# Substitutions in a minibinder against a DUF3343 domain-containing protein

The target is a DUF3343 domain-containing protein from Bacilli bacterium.

Target sequence: MHSESLKLLITFPTISDAIALEKYCHLHNIPGRLIPTPRKYSSGCGHAWCTELDYREDIIQLMDKYQIDYDGIYEYI

Starting binder, a 72-residue minibinder: GRLSEEEREEIREIIRRYGPLLYRYYMRKYGGDDPEALRRLFRELINIFLPVDDEQLAEAYREFLRFIGLLQ

The predicted pose of the binder on its target:
């Protein structure tokens, strides 16, 4: 049985925004990955960034710095 | 201009990693009926990682189309 833990999920208006965030997270050693957007969130671009909750502020700062648009930030199981 | 061998290798990796995501997004949003949108989306994808001019884009775009099965 898998351990259940909350993750940080970020959704995007375009796929370009999603891919840009993955690039800059990689460059700044922030772990995570793009996953298909879970059905219960707004559809946006169809992929979302999933990472640990601890990185919330780091990711907000990256998106502001690199002008990456997002639709929402959620806690996801 | 022309792509260096290093740039070609980088573009192949970008296509392998993100090409399927880009194509699924294109099919969902545009219904597969807007070739100019697909080319623009591909330019946006590549430009996240490296700048390309129109000649370089055309070379890279042919590789992408072959990868997703739209070019023989």
């Amino acid at each position: 049985m898998h351990s259940e833990s909350l993750k940080l999920l970020i959704t995007f208006p375009t796929i370009s925004d999603a891919i840009a965030l993955e690039k800059y997270c990689h460059l700044h050693n922030i772990p995570g990955r793009l996953i298909p957007t879970p059905r219960k969130y707004s559809s946006g671009c169809g992929h979302a960034w999933c990472t640990e909750l601890d990185y919330r502020e780091d990711i907000i700062q990256l998106m502001d710095k690199y002008q990456i648009d997002y639709d929402g930030i959620y806690e996801y199981i | 201009g022309r792509l260096s061998e290093e740039e070609r290798e980088e573009i192949r990796e970008i296509i392998r990693r993100y090409g399927p995501l880009l194509y699924r997004y294109y099919m969902r949003k545009y219904g597969g009926d807007d070739p100019e949108a697909l080319r623009r989306l591909f330019r946006e994808l590549i430009n996240i990682f490296l700048p390309v001019d129109d000649e370089q884009l055309a070379e890279a775009y042919r590789e992408f189309l072959r990868f997703i099965g739209l070019l023989q």

All structures here are predictions, and every change in binding is a computed judgement of them, never a measurement.

## Step 1: Y18F/E44N

Predicted affinity following Y18F/E44N turns out far lower, and the starting design stays. In that design, Tyr18 on binder helix 1 lies against target Ile19 and Glu22 and hydrogen-bonds to the glutamate, while Glu44 on helix 2 hydrogen-bonds to target Ser16. Phenylalanine keeps the ring without the hydroxyl, and asparagine is shorter than glutamate and uncharged. Both hydrogen bonds are thus at stake, and the variant cannot be placed reliably on the target.

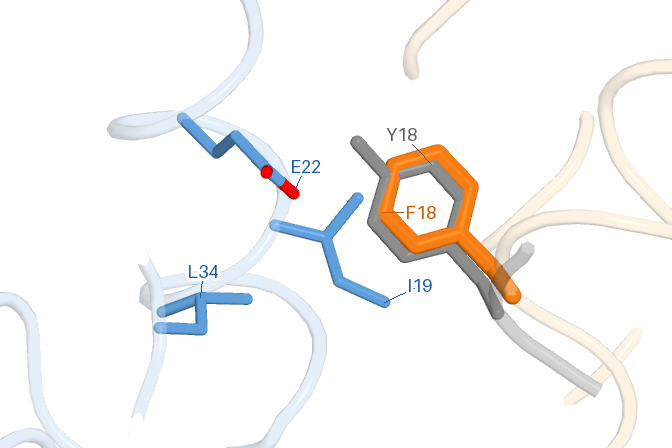
Y18F near target Ile19, Glu22 and Leu34, with the old side chain gray, the new one orange and target residues blue. Only one of the repeated predictions is pictured each time, with dashes for its possible hydrogen bonds; the text goes by what most predictions agree on, which may be fewer bonds.

## Step 2: M27V/L71P

The M27V/L71P variant is expected to bind more tightly than the starting design, and both substitutions are carried forward. Binder position 27 is in helix 1 and position 71 in the C-terminal loop. Neither has a steady contact with the target before or after, so the contacts do not explain the gain.

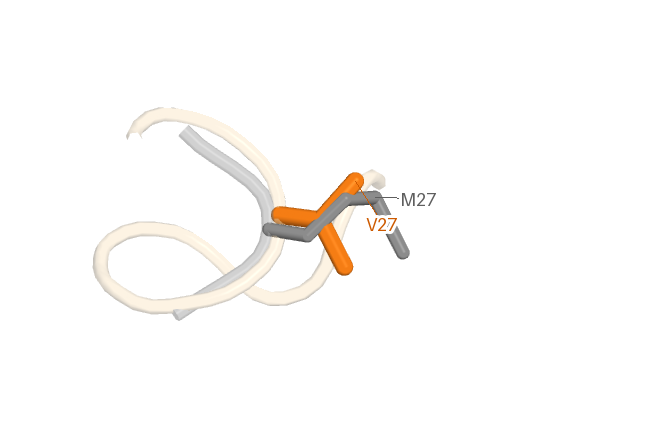
M27V, with no target residue near enough to be drawn.

## Step 3: R17F/L21E/F49Q

The prediction for R17F/L21E/F49Q is a large loss, so the step 2 design stands. Binder Arg17 has a salt bridge with target Glu22, Leu21 rests on target Ile15, Ile19 and His47, and Phe49 covers target Ile19 and Lys23. The variant has no dependable binding mode. It removes the positive charge and brings two polar groups to a largely hydrophobic patch, where they would probably shed water without finding good partners.

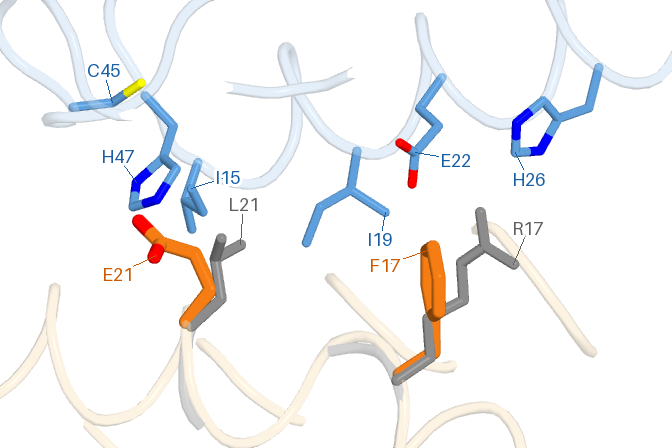
L21E and R17F, laid onto the earlier design's pose, near target Ile15, Ile19, Glu22 and His47.

## Step 4: Y25F/F49Y

With Y25F/F49Y, the modelled hold on the target is much looser, and the pair is dropped. One binder ring loses a hydroxyl and another gains one. Phe25 keeps the contacts of Tyr25 with target Thr14, Ile15 and Cys45, whereas Tyr49 keeps target Lys23 but loses Ile19. That lost hydrophobic contact is the likelier cause, although the two substitutions are not separated.

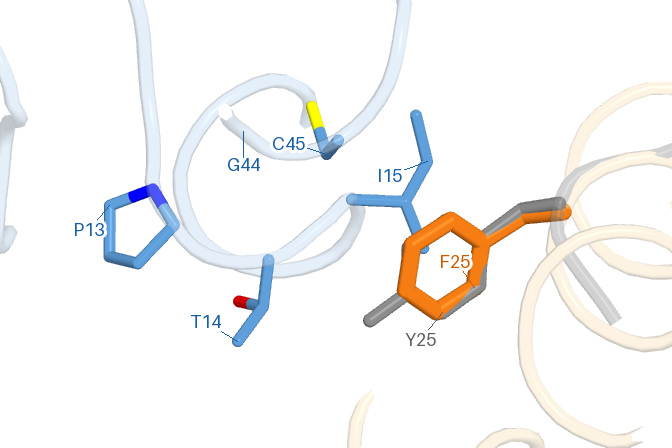
Y25F beside target Thr14, Ile15 and Cys45.

## Step 5: Y18D/L21H/I48W

The computation places Y18D/L21H/I48W far below the best design so far, and it is discarded. Binder Ile48 sits among target Ser16, Ile19, Ala20 and Lys23, where tryptophan may be too bulky. Asp18 would offer a negative charge to target Glu22, and His21 is more polar than the leucine that covers target Ile15. With no trustworthy pose, these remain inferences.

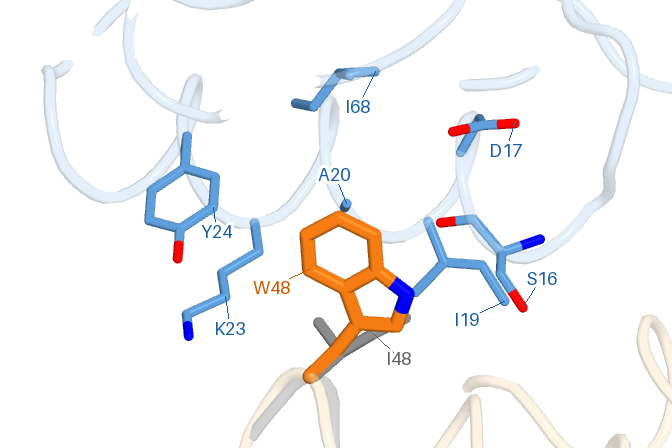
I48W, laid onto the earlier design's pose, among target Ser16, Ile19, Ala20 and Lys23.

## Step 6: E9R/L41E/E44N

Predicted affinity after E9R/L41E/E44N is higher, and this becomes the best design so far. Binder position 9 stays clear of the target. Glu41 now grazes target Ser16, while Asn44 gives up the hydrogen bond to that serine and only brushes it. These contacts hardly account for a gain. They do suggest that the bond from position 44 is dispensable, which shifts suspicion in step 1 toward Y18F.

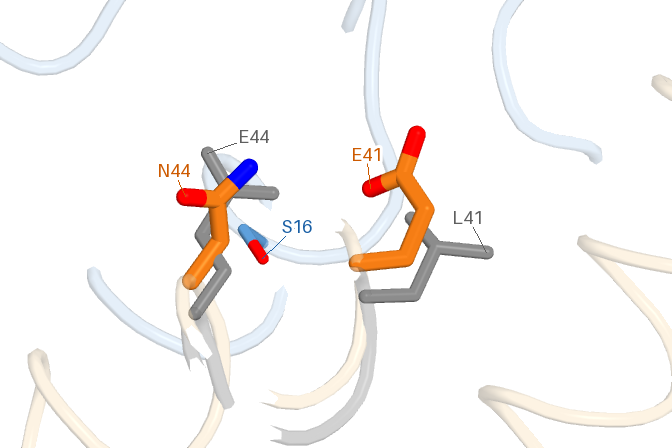
E44N and L41E beside target Ser16.

## Step 7: R28A/L45R/I48L

The R28A/L45R/I48L variant is predicted to bind far less tightly than the step 6 design, which is kept. Binder Arg28 hydrogen-bonds to the backbone of target Gly44, something an alanine side chain cannot do. Arg45 would bring a charge to where Leu45 meets target Ile19, and Leu48 moves the side-chain branch facing target Ser16, Ile19 and Ala20. No clear docking emerges, and any of the three could contribute.

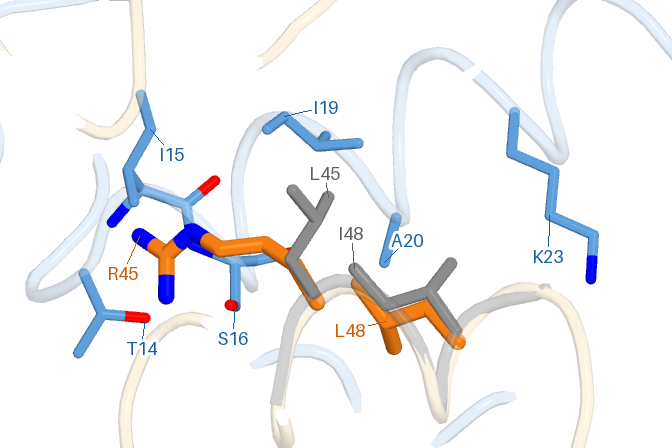
I48L and L45R, laid onto the earlier design's pose, near target Ser16, Ile19, Ala20 and Lys23.

## Step 8: Y18F/Y25R/L45V

The computed call for Y18F/Y25R/L45V is a large loss, and none of it is retained. The binder again lacks the Tyr18 hydroxyl that bonds to target Glu22. It also trades the ring over target Thr14, Ile15 and Cys45 for a flexible, charged chain, and shortens the side chain that reaches target Ile19 from position 45. The pose becomes uncertain, plausibly because both helices are weakened at once.

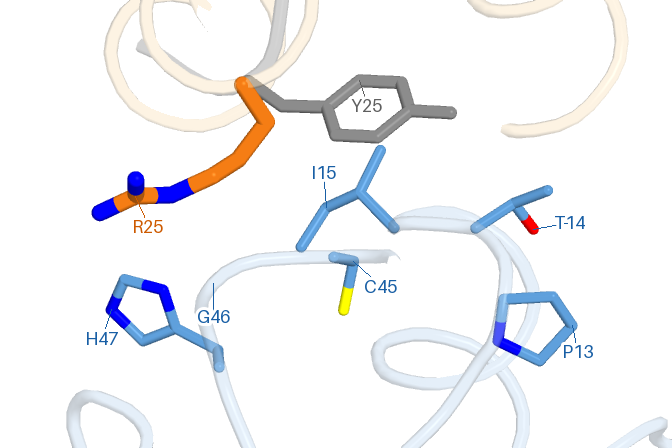
Y25R near target Thr14, Ile15, Cys45 and His47.

## Step 9: R17F/L22F/I48R

R17F/L22F/I48R leaves the predicted hold much looser, so the step 6 design remains. Yet there are new contacts. Binder Arg48 forms a salt bridge with target Asp17 and a hydrogen bond to the backbone of target Gln67, and Phe22 settles against target Ile15. Binder Leu21, Leu45 and Phe49 pick up target Ile19, Ser16 and Ala20, respectively.

Against that, binder position 48 loses target Ile19 and its backbone hydrogen bond to target Lys23, Phe17 cannot pair with target Glu22, and Tyr25 leaves target Thr14. The new interactions apparently fail to make up for the old.

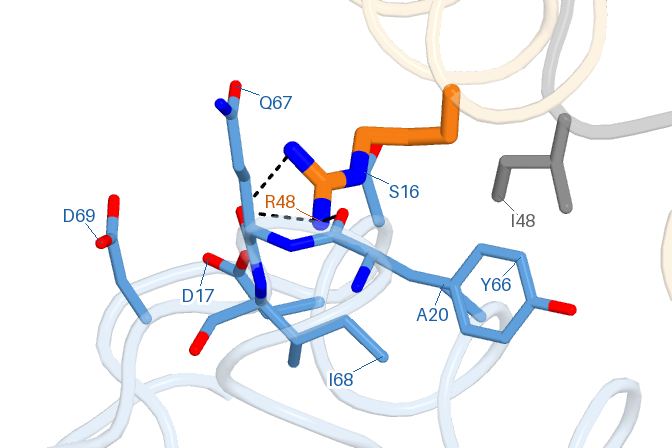
I48R near target Ser16, Asp17, Ala20 and Gln67.

## Step 10: R17D/Y18Q

Modelling ranks R17D/Y18Q far below the best design so far, and it is set aside. Binder Gln18 still touches target Ile19, and Leu21 gains contact with it, but both polar links to target Glu22 are gone: the Arg17 salt bridge and the Tyr18 hydrogen bond. Leaving that carboxylate without its partners, and adding an aspartate nearby, is a likely source of the loss.

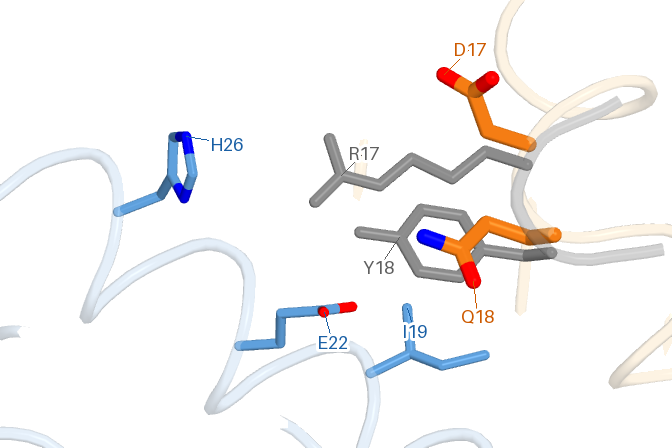
Y18Q and R17D near target Ile19, Glu22 and His26.

## Step 11: K29R/I48V/I68M

Affinity following K29R/I48V/I68M is computed to be higher, and all three are carried forward. Binder positions 29 and 68, in helices 1 and 3, have no steady target contact either way. Val48, a methyl group smaller than isoleucine, lets go of target Ile19 but keeps Ser16, Ala20 and the backbone hydrogen bond to Lys23. The backbone of binder Leu45 gains a hydrogen bond to target Ser16. Valine may let helix 2 seat better, though its contribution is not isolated.

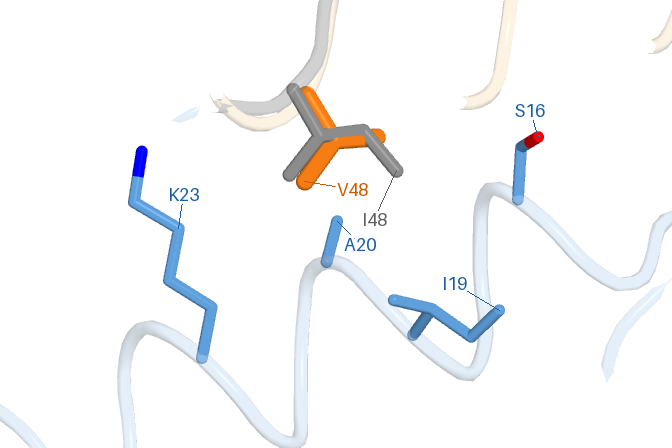
I48V among target Ser16, Ile19, Ala20 and Lys23.

## Step 12: L22I/L45P

The L22I/L45P variant is expected to bind much less tightly than the step 11 design, and is dropped. Binder Leu22 only skims target Ile15, but Leu45 both contacts target Ile19 and bonds through its backbone to target Ser16. Proline lacks an amide hydrogen and tends to kink a helix, making it the more plausible reason that no convincing complex is found.

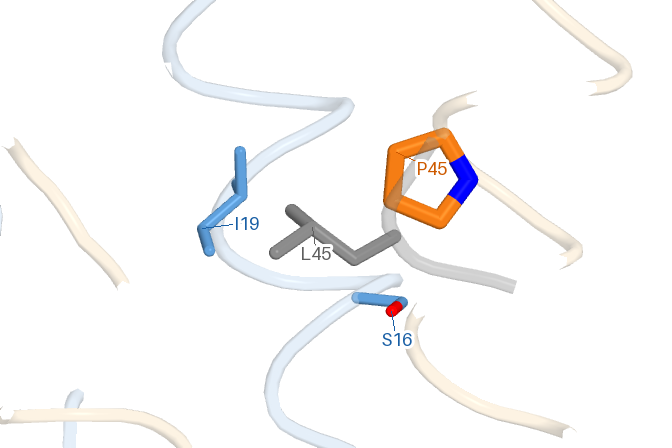
L45P, laid onto the earlier design's pose, beside target Ser16 and Ile19.

## Step 13: Y18W/L22I/R28Q

The prediction for Y18W/L22I/R28Q is a loss, so the step 11 design stays. Binder Trp18 spreads over target Ile19, Glu22 and Leu34, Ile22 makes fuller contact with target Ile15, and Val48 regains target Ile19. However, the hydrogen bond from position 18 to target Glu22 disappears, and the shorter Gln28 loses the bonds that Arg28 makes to the backbone of target Ser42 and Gly44. The extra packing seems not to repay those hydrogen bonds.

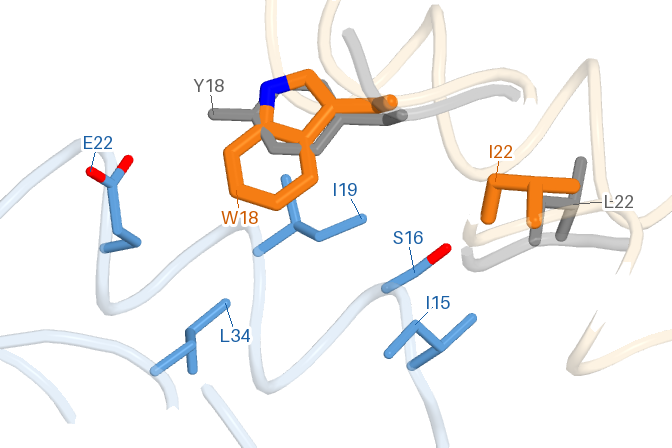
Y18W and L22I near target Ile15, Ile19, Glu22 and Leu34.

## Step 14: Y25I/E41S/F49S

With Y25I/E41S/F49S, the computed hold is far looser, and the variant is discarded. Binder Glu41 has only a glancing contact with target Ser16 to lose. The other two substitutions remove the rings covering target Thr14, Ile15 and Cys45 on one side and Ile19 and Lys23 on the other. Isoleucine and serine probably cover too little of that surface, and the binder finds no settled position.

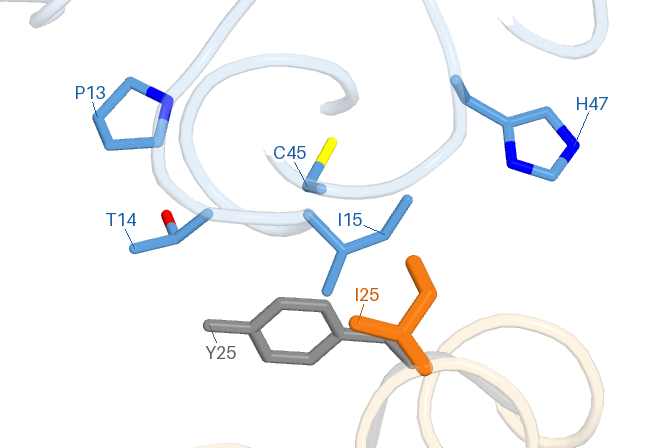
Y25I, laid onto the earlier design's pose, near target Thr14, Ile15 and Cys45.

## Step 15: L22I/Y25S/F49L

The model puts L22I/Y25S/F49L far below the best design so far, which is unchanged. The same two binder rings go, and again the docking is unreliable. Ile22 is compatible with a bound pose in step 13, and Leu49 is at least hydrophobic. The stronger suspect is therefore Ser25, too small to span target Thr14, Ile15 and Cys45.

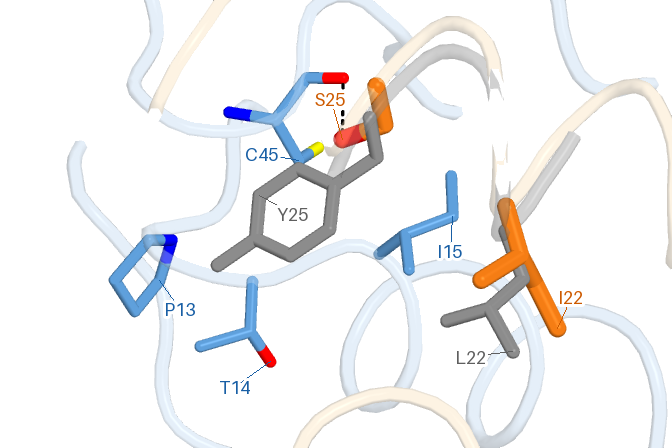
Y25S and L22I near target Pro13, Thr14, Ile15 and Cys45.

## Step 16: L21Y/R24S/F49I

Predicted affinity after L21Y/R24S/F49I is much lower, and nothing is carried forward. Binder Leu21 fits against target Ile15 and His47, with Arg24 just brushing the histidine. Tyrosine may crowd that site, while isoleucine at 49 may not reach target Ile19 and Lys23 as the ring does. Without a well-defined pose, neither idea can be checked.

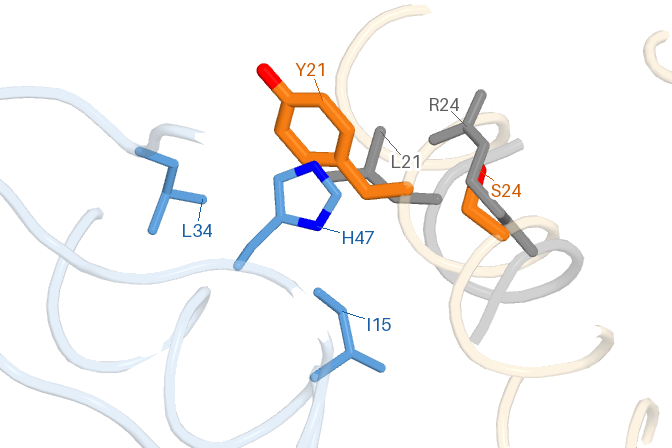
L21Y and R24S near target Ile15, Leu34 and His47.

## Step 17: L45Y/F49Q

The L45Y/F49Q variant is modelled as binding far less tightly than the step 11 design, and is set aside. Binder Leu45 and Phe49, a turn apart on helix 2, share target Ile19. Making one bulkier and the other polar probably spoils their joint fit around it, and no credible placement results.

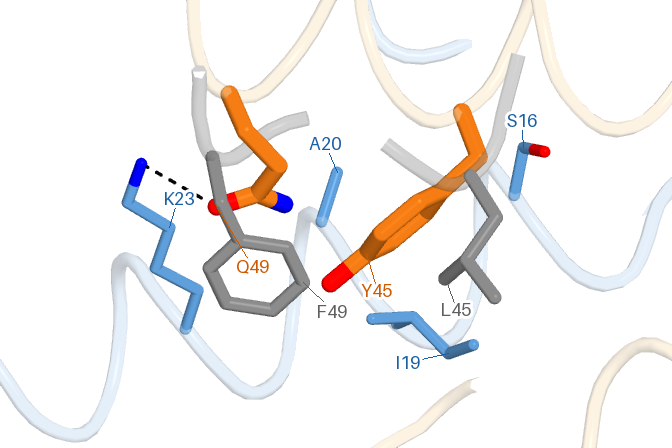
F49Q and L45Y near target Ser16, Ile19, Ala20 and Lys23.

## Step 18: R24H/R28A/F49L

The computed call for R24H/R28A/F49L is a loss, so the step 11 design is kept. Binder Leu49 preserves the contacts with target Ile19 and Lys23, and Val48 trades target Ser16 for Ile19. His24 loses the light touch on target His47, and Ala28 loses the backbone hydrogen bonds to target Ser42 and Gly44. As in step 13, removing Arg28 accompanies weaker predicted binding in a complex that still holds together.

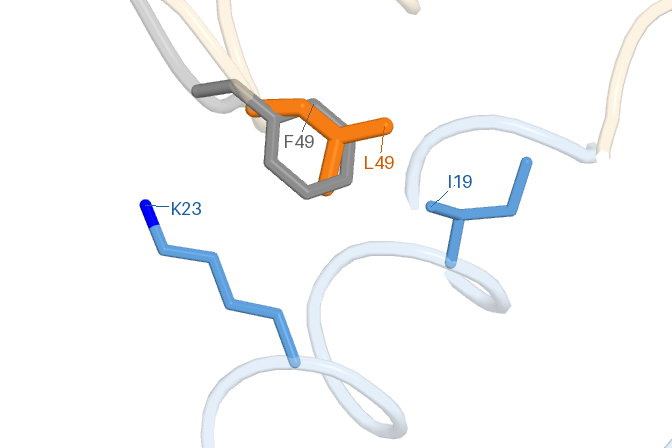
F49L against target Ile19 and Lys23.

## Step 19: E41S/L45N/V48Y

E41S/L45N/V48Y makes the predicted hold much looser and is not adopted. Besides shortening binder Glu41 at the edge of the interface, it puts a polar amide where Leu45 meets target Ile19 and a large ring where Val48 meets target Ser16 and Ala20. Poor burial and crowding could both explain why the pose is left undetermined.

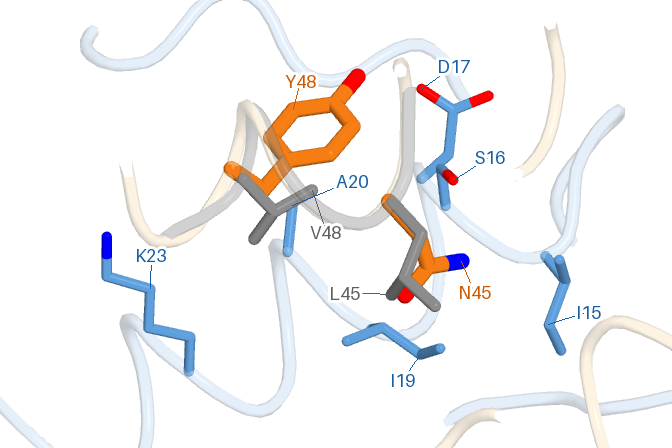
V48Y and L45N, laid onto the earlier design's pose, near target Ser16, Ile19, Ala20 and Lys23.

## The final design

The best design overall comes from step 11 and carries E9R/M27V/K29R/L41E/E44N/I48V/I68M/L71P. It is predicted to bind far better than the start, with a confidently modelled interface. Most of these substitutions make no steady target contact, so the contacts explain only part of the gain.

Final binder: GRLSEEERREIREIIRRYGPLLYRYYVRRYGGDDPEALRREFRNLINVFLPVDDEQLAEAYREFLRFMGLPQ

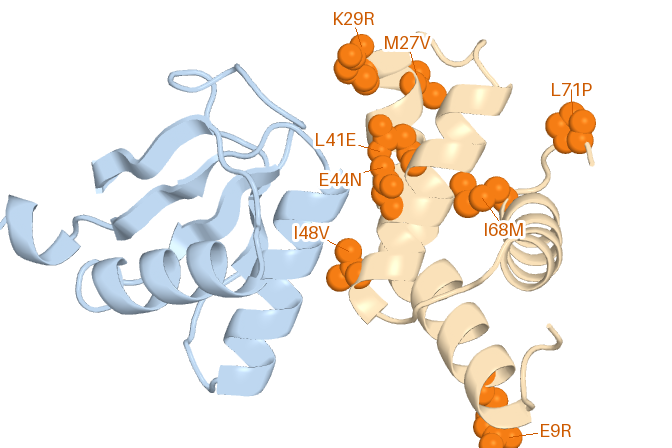
The whole final complex, with the target pale blue, the binder pale orange and side chains that differ from the start as orange spheres.

## What this target wants from a binder

The predictions favor hydrophobic cover for target Ile15 and Ile19, flanked by hydrogen bonds. Because substitutions always come in groups, each preference is an inference.

On binder helix 1, they favor tyrosine at 18, whose ring meets target Ile19 and whose hydroxyl can reach Glu22. Position 21 suits leucine, against target Ile15 and His47, and 25 an aromatic ring, preferably tyrosine, over target Thr14, Ile15 and Cys45. Arg28 supplies the long donor for the backbone of the target's Ser42–Gly44 loop. Arg17 is worth keeping, since every variant replacing it fares much worse, although its salt bridge is not among the final contacts.

On binder helix 2, they favor leucine at 45 against target Ile19, a compact β-branched residue at 48 against target Ser16 and Ala20, and phenylalanine at 49 across target Ile19 and Lys23. The backbones of 45 and 48 add hydrogen bonds to target Ser16 and Lys23.

The predictions argue against polar or charged replacements at binder positions 21, 45 and 49, large side chains at 48, proline at 45, and acids facing target Glu22. They also argue against giving up the hydrogen bonds of Tyr18 and Arg28, even in exchange for more packing.